Q: What surface of the target does this minibinder cover? The target is an actinomycete 3-hydroxyacyl-[acyl-carrier-protein] dehydratase.

Target sequence: MSAVPAAIRAEVSVRPDDPVFAGHYPGFPILPGLFLLEYVHTTTGIEALPTAVDRVKFVRPVYPGDQVVLDIGFSRDGDEVRCDATASVDADVVAEFRLRYPEGAK

Starting binder sequence: MDYEKYFSEENTFKNANVWKVLQQMLKIIKELQEKGYPEKTFDRMEKFAEKEEDEELKKLIYFFYFIPPVR

A model of the two together, with the target as the first chain:
Amino acid sequence: MSAVPAAIRAEVSVRPDDPVFAGHYPGFPILPGLFLLEYVHTTTGIEALPTAVDRVKFVRPVYPGDQVVLDIGFSRDGDEVRCDATASVDADVVAEFRLRYPEGAK
Amino acid sequence: MDYEKYFSEENTFKNANVWKVLQQMLKIIKELQEKGYPEKTFDRMEKFAEKEEDEELKKLIYFFYFIPPVR
Repeated sequence: MSAVPAAIRAEVSVRPDDPVFAGHYPGFPILPGLFLLEYVHTTTGIEALPTAVDRVKFVRPVYPGDQVVLDIGFSRDGDEVRCDATASVDADVVAEFRLRYPEGAK
Repeated sequence: MDYEKYFSEENTFKNANVWKVLQQMLKIIKELQEKGYPEKTFDRMEKFAEKEEDEELKKLIYFFYFIPPVR
């Protein structure tokens, strides 16, 4: 039984020239929600993959040039590690995540 | 395509293959970018979602890539 990781606050800049916007969507660029999930997982620094997405909600679109602030907290759920993350732009919530990591995840 | 049937305020994804499918979606995006055809990602991702027989995994693809803009 180990301590949970410390809470994290990080910022990710959405590059206006990211090639993903050519396909998502032509003439109407919006960051795919998949990229927000990857930002969250990468920011945790946890090598193991999550075992579940217990909650995910996309509140509003994220645009090229946005600065995304991630607030990530950890707790225990039995032997597993629970990760609660909020993504915000200009202090407005844009997405909420709850990820489950396997026992002993580092 | 009517993406609204896959949109909801809050979702849960617990299938054993969730992360495999998410990784395949990233691979599709990155491979087309590396080949110089990032604009083709939408059609390729739609074909990937249409071939997926598991409804939870199909919903996953639509939810994480195809969510419509909210004004």

A: It covers an exposed strand of the target, around Val53 to Phe58, a neighboring helix bearing Leu34 and Leu37, and a stretch running from Pro19 to Pro32. A short binder strand pairs with the target's strand, while the binder's helices cover the rest. All structures and effects on binding here are inferred by computation, not observed. The starting design is the initial baseline.

Q: How does the mutant with Glu9Arg and Tyr65Met fare? Binder Glu9 grazes target Val56 and Lys57. Binder Tyr65 rests on target His24 and Pro32 and hydrogen-bonds to the Gly23 backbone.

A: The modelled interaction is essentially unchanged, so the baseline stays. Arg9 remains peripheral. Met65 loses the Gly23 bond but keeps its backbone bonds to target His24 and Tyr25, and packs against Pro32 and Leu34. New contacts elsewhere may offset the loss.

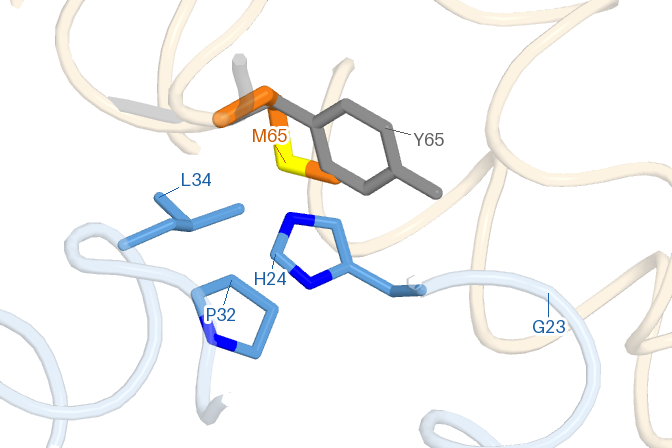
Tyr65Met near target Gly23, His24, Pro32 and Leu34, with the old side chain gray, the new one orange and target residues blue. Each close-up shows one of several predicted models, with close polar atoms joined by dashes; the description keeps to bonds found in a majority of the models.

Q: What about Glu9Pro with Asn11Ile? Asn11, in the binder's strand, pairs through its backbone with target Val56.

A: This mutant underperforms in silico. Ile11 keeps that pairing and Pro9 only brushes Val56, so the contacts offer little explanation. Proline may restrict the loop leading into the strand, but neither substitution is isolated.

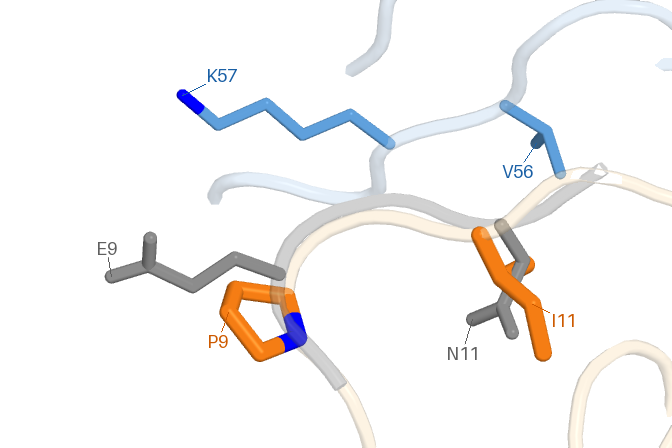
Asn11Ile and Glu9Pro beside target Val56 and Lys57.

Q: And Phe13Glu with Leu26Lys? Binder Phe13 lies on target Val53 and Val56 and forms a backbone bond with Val53. Leu26, in the binder's first helix, touches target Leu34 and Glu38.

A: The calculation strongly disfavors the pair. Lys26 makes a salt bridge with Glu38, but Glu13 has no stable contact, the binder shifts, and the pairing with Val56 disappears. Charges probably suit these largely nonpolar sites poorly.

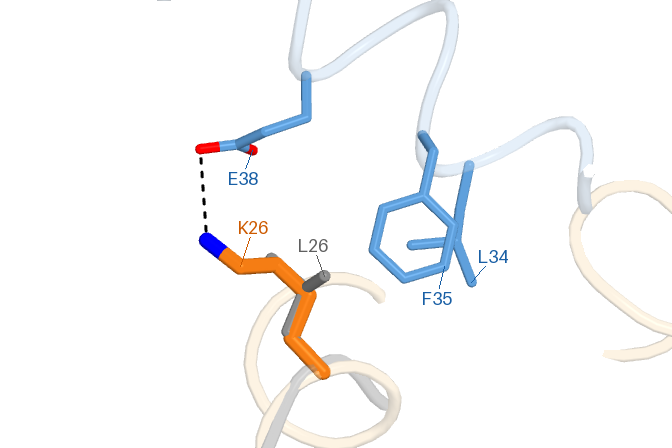
Leu26Lys with target Leu34, Phe35 and Glu38.

Q: Suppose Phe13Val comes with Glu39Pro? Glu39, in the binder's second helix, sits against target Ala22.

A: The modelled interaction gets much weaker. Val13 keeps the backbone bond but no longer packs on the target's valines, and Pro39 merely skims target Gly23. Valine is probably too short, and proline may disturb the helix.

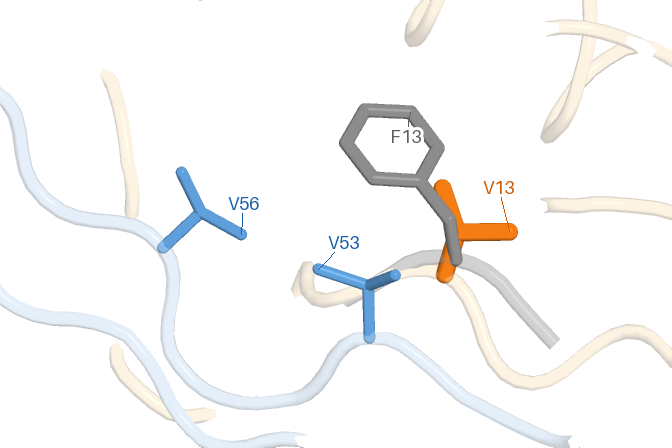
Phe13Val with target Val53 and Val56.

Q: What does Phe7Met do? This binder loop residue only lightly touches target Phe58.

A: The calculation has no real preference, and the baseline stands. Met7 makes no lasting contact, but the ring seems to offer little to lose in this pose.

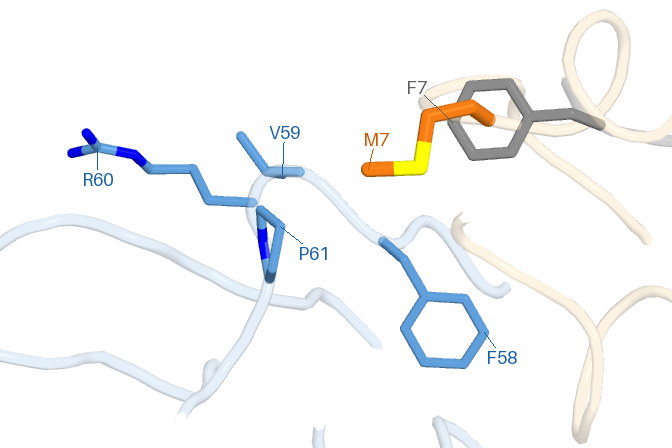
Phe7Met near target Phe58, Val59, Arg60 and Pro61, with the old binder laid onto the new pose.

Q: How about Phe13Leu with Phe42Met? The first ring covers the target's valines, and the second, in the binder's second helix, meets target Tyr25.

A: The mutant is disfavored by the calculation. Leu13 still packs on Val53 but misses Val56, while Met42 stays on Tyr25. Reduced coverage of the strand is a plausible cause, though losing the ring at 42 could also matter.

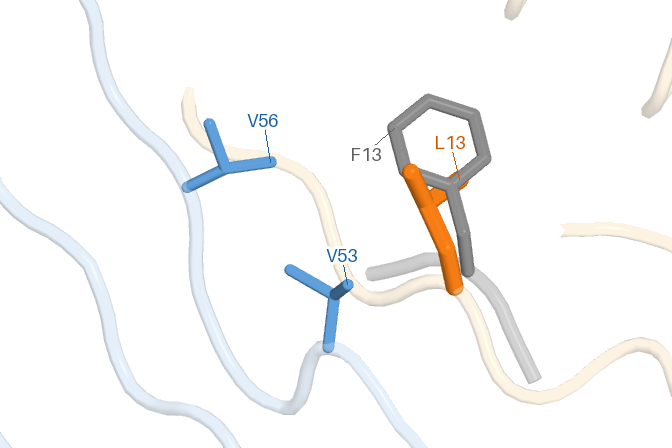
Phe13Leu alongside target Val53 and Val56.

Q: What happens when Phe13Arg alone replaces the ring on those valines?

A: It underperforms in silico. Arg13 finds no steady partner and the binder moves, losing both its pairing with target Val56 and the salt bridge from its Glu10 to target Arg55. This suggests the ring helps seat the whole strand.

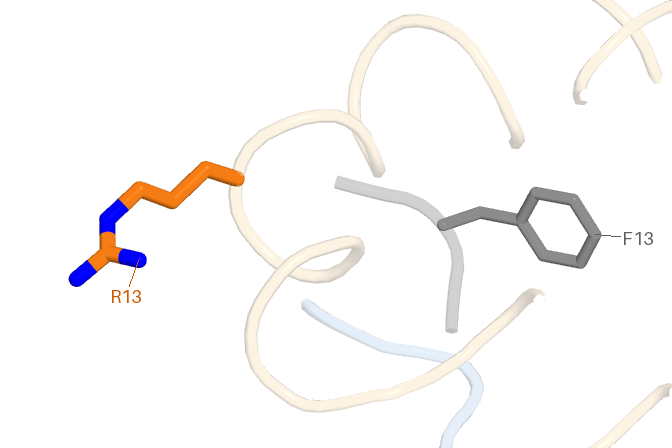
Phe13Arg, with the old binder laid onto the new pose and no target residue near enough to draw.

Q: And Phe13Val by itself, at the same site?

A: Here the modelled interaction gets weaker, and Val13 has no persistent contact with the target. Being nonpolar and suited to strands is apparently not enough without reach. The larger drop when Glu39Pro accompanies it suggests that the proline carries a cost of its own.

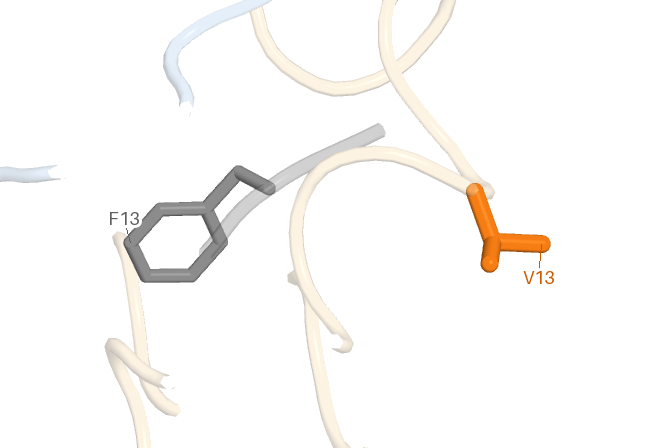
Phe13Val, with the old binder laid onto the new pose and no target residue within drawing range.

Q: What of Pro69Leu? Pro69, in the binder's tail, leans on target Phe28.

A: Mutant and baseline come out about level in silico, so nothing is carried forward. Leu69 packs on target Tyr25 instead, and binder Tyr65 loses touch with target Pro32. The tail seems able to trade one aromatic neighbor for another.

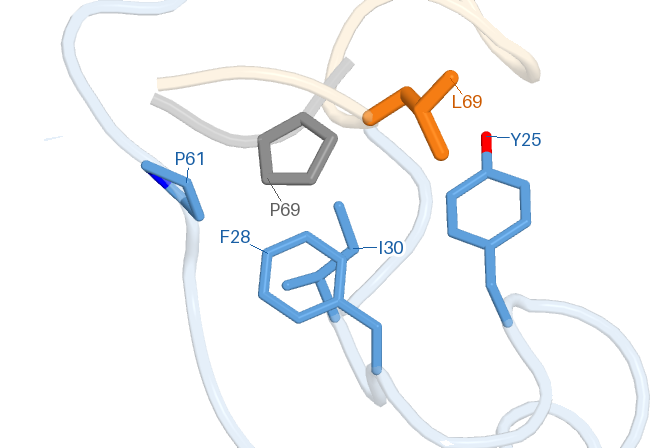
Pro69Leu among target Tyr25, Phe28, Ile30 and Pro61.

Q: How do Glu10Asp and Trp19Asp fare together? Binder Glu10 packs against target Arg55 and forms a salt bridge with it. Trp19, in the binder's first helix, covers target Leu37 and Pro50 and bonds to the Pro50 backbone.

A: The modelled interaction hardly changes, and the baseline remains. Asp10 preserves the salt bridge. Asp19 touches target Leu49, while binder Val18 and Gln23 pick up target Thr51 and Leu49, respectively. That repacking may make up for the missing tryptophan.

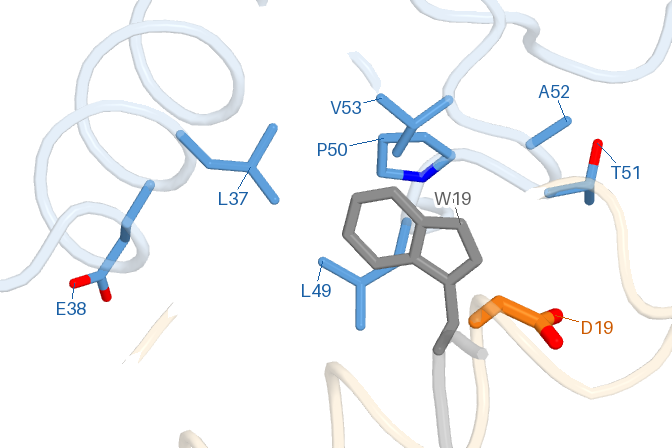
Trp19Asp near target Leu37, Leu49, Pro50 and Thr51.

Q: What about Glu9Val with Pro69Val? The old residues graze the target's strand and rest on its Phe28, respectively.

A: The pair is neither favored nor disfavored by the calculation. Val9 brushes target Val56, Lys57 and Phe58, and Val69 brushes Tyr25. Both side chains probably contribute little at the rim of the interface.

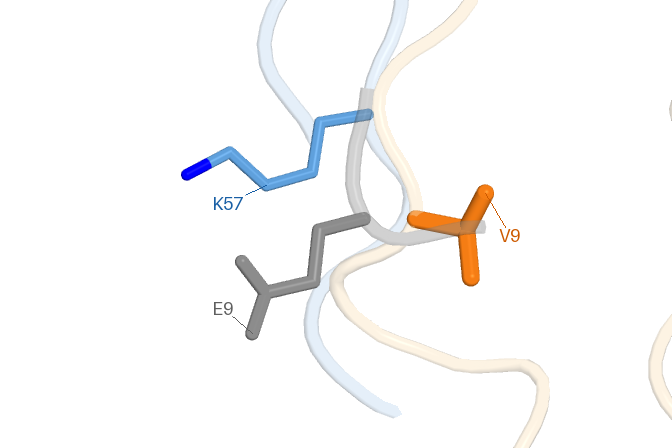
Glu9Val beside target Lys57.

Q: And Leu22Val with Glu39Lys? Leu22, in the binder's first helix, packs against target Leu34, and Glu39 against target Ala22.

A: This mutant outperforms in silico and becomes the baseline, carrying both substitutions forward. Val22 meets target Leu37 instead, while Lys39 stays on Ala22. The smaller side chain may let the helices fit better, or lysine may suit the local charge, though no new salt bridge appears. Neither can be credited alone.

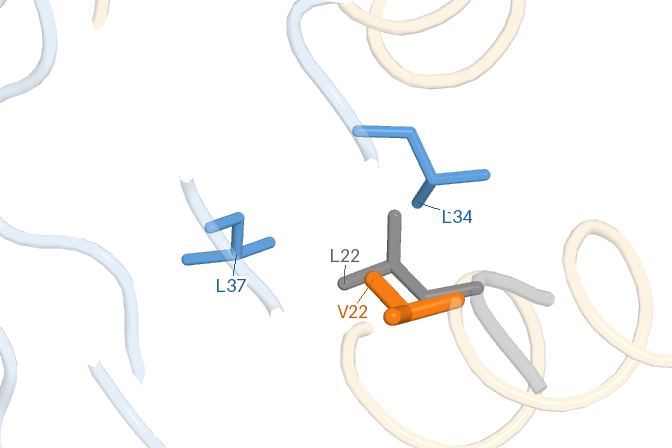
Leu22Val with target Leu34 and Leu37.

Q: What do Glu10Ala and Leu26Ile do? Binder Glu10 pairs with target Arg55, and binder Leu26 now touches target Leu34, Phe35 and Glu38.

A: They make the modelled interaction weaker. Ala10 still touches Arg55 but cannot form a salt bridge, Ile26 loses Phe35, and the strand's hydrogen bonds rearrange. Either the missing charge or the altered branching could be responsible.

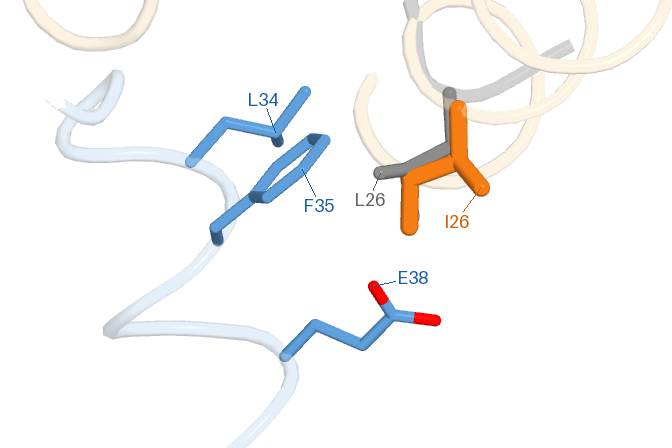
Leu26Ile against target Leu34, Phe35 and Glu38.

Q: How about Phe7Arg with Phe42Asp? In this baseline, binder Phe7 lies along target Phe58, Val59, Arg60 and Pro61, and binder Phe42 rests on target Tyr25.

A: The calculation disfavors this mutant. Arg7 retains only Val59, and Asp42 remains beside Tyr25. Charged groups probably replace the rings' broad nonpolar surfaces poorly. Methionine was tolerated at 7 when that position was barely engaged, so its importance may depend on the pose.

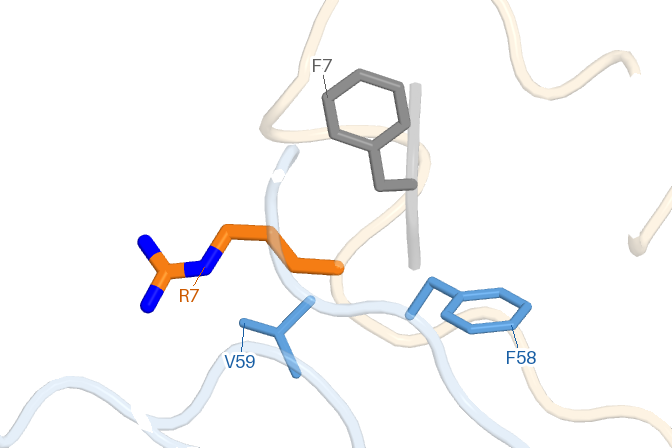
Phe7Arg near target Phe58 and Val59, with the old binder laid onto the new pose.

Q: What about Gln33Trp with Tyr65Leu? Gln33, in the binder's first helix, touches target Pro19. Tyr65, in its third, bonds to target Gly23 and packs on His24 and Pro32.

A: In silico, the pair underperforms. Trp33 spreads over target Pro19, Val20 and Phe35. Leu65 keeps its backbone bonds but exchanges the tyrosine's side-chain contacts for target Leu34. Since the Met65 mutant also lacks the Gly23 bond and holds level, that loss alone is an unconvincing explanation. Leucine's shape or tryptophan's bulk may be at fault.

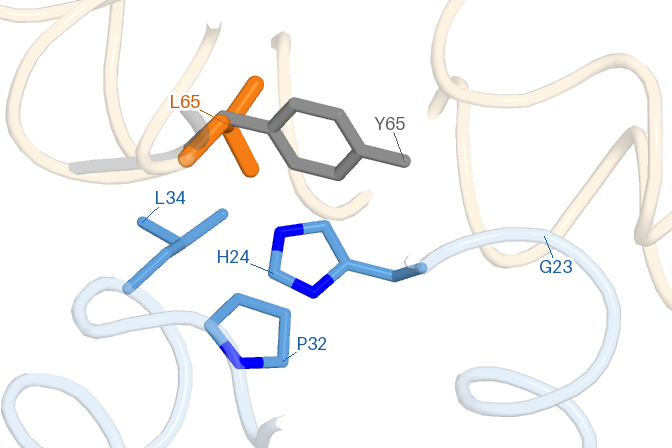
Tyr65Leu with target Gly23, His24, Pro32 and Leu34.

Q: And Ser8Gly? Ser8, in the loop before the binder's strand, just brushes target Lys57 and Phe58.

A: The modelled interaction gets stronger, and this mutant becomes the baseline. Gly8 forms a backbone hydrogen bond with Phe58, and binder Tyr3 reaches target Pro61. Glycine's flexibility may let the loop extend the strand pairing with less strain. Serine makes the same bond in the Glu9Arg and Tyr65Met mutant without a gain, so the bond may not be the whole reason.

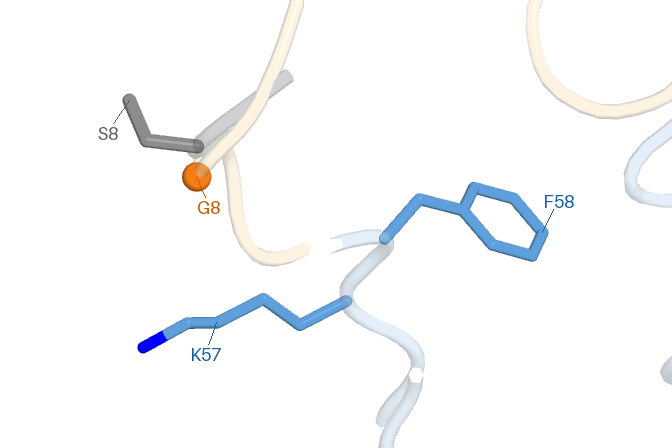
Ser8Gly next to target Lys57 and Phe58.

Q: How do Lys14Thr and Gln23Glu fare? Binder Lys14 now packs on target Ala52 and forms a salt bridge with Asp54, while binder Gln23 skims target Leu49.

A: The mutant is disfavored by the calculation. Thr14 keeps Ala52 but loses the salt bridge, and binder Phe13 no longer packs on target Val53. Glu23 stays marginal. Lysine may secure this end of the strand, though the added negative charge at 23 could also contribute.

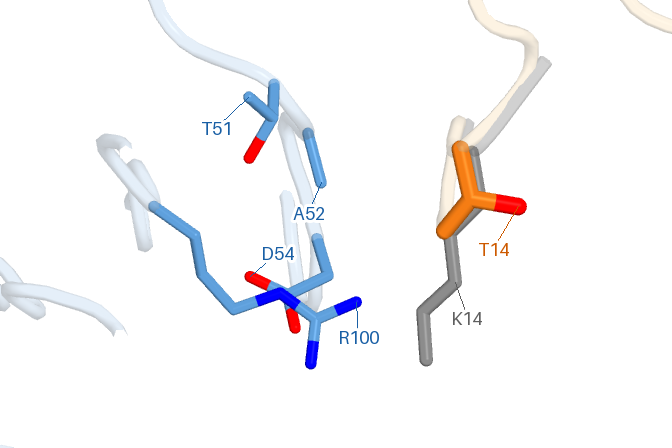
Lys14Thr near target Thr51, Ala52, Asp54 and Arg100.

Q: Which design is best overall?

A: The one carrying Ser8Gly, Leu22Val and Glu39Lys. It outperforms the starting design in silico, and its interface is predicted with confidence.

Final binder sequence: MDYEKYFGEENTFKNANVWKVVQQMLKIIKELQEKGYPKKTFDRMEKFAEKEEDEELKKLIYFFYFIPPVR

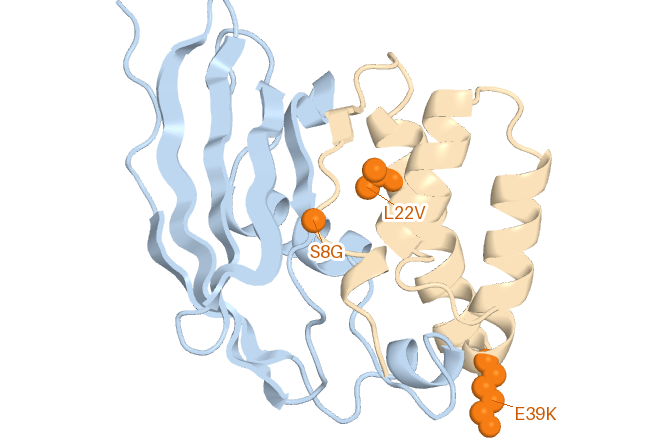
The final complex, with the target pale blue, the binder pale orange and side chains that differ from the start as orange spheres.

Q: What does this target want from a binder?

A: The predictions favor backbone pairing along the target's Val53 to Phe58 strand, with a flexible glycine at binder position 8 and a large aromatic at 13 covering target Val53 and Val56. With less certainty, they favor an acid at binder 10 facing target Arg55 and a lysine at 14 facing target Asp54.

Beside the strand, the favored design puts nonpolar side chains, binder Val22, Met25, Leu26 and Ile29, against the target's Leu34 to Leu37 helix, with Val22 supported only together with Lys39. Binder Phe7, Phe42 and Tyr65 cover the target's loops. Binder Phe63 and Phe64 pack on target Val56 and Phe58, although no mutant tests them. Binder positions 9, 19 and 69 tolerate some change.

The predictions argue most clearly against smaller or charged residues at binder 13. Paired substitutions also suggest avoiding charges at 7, 26 and 42, and proline at 9 or 39.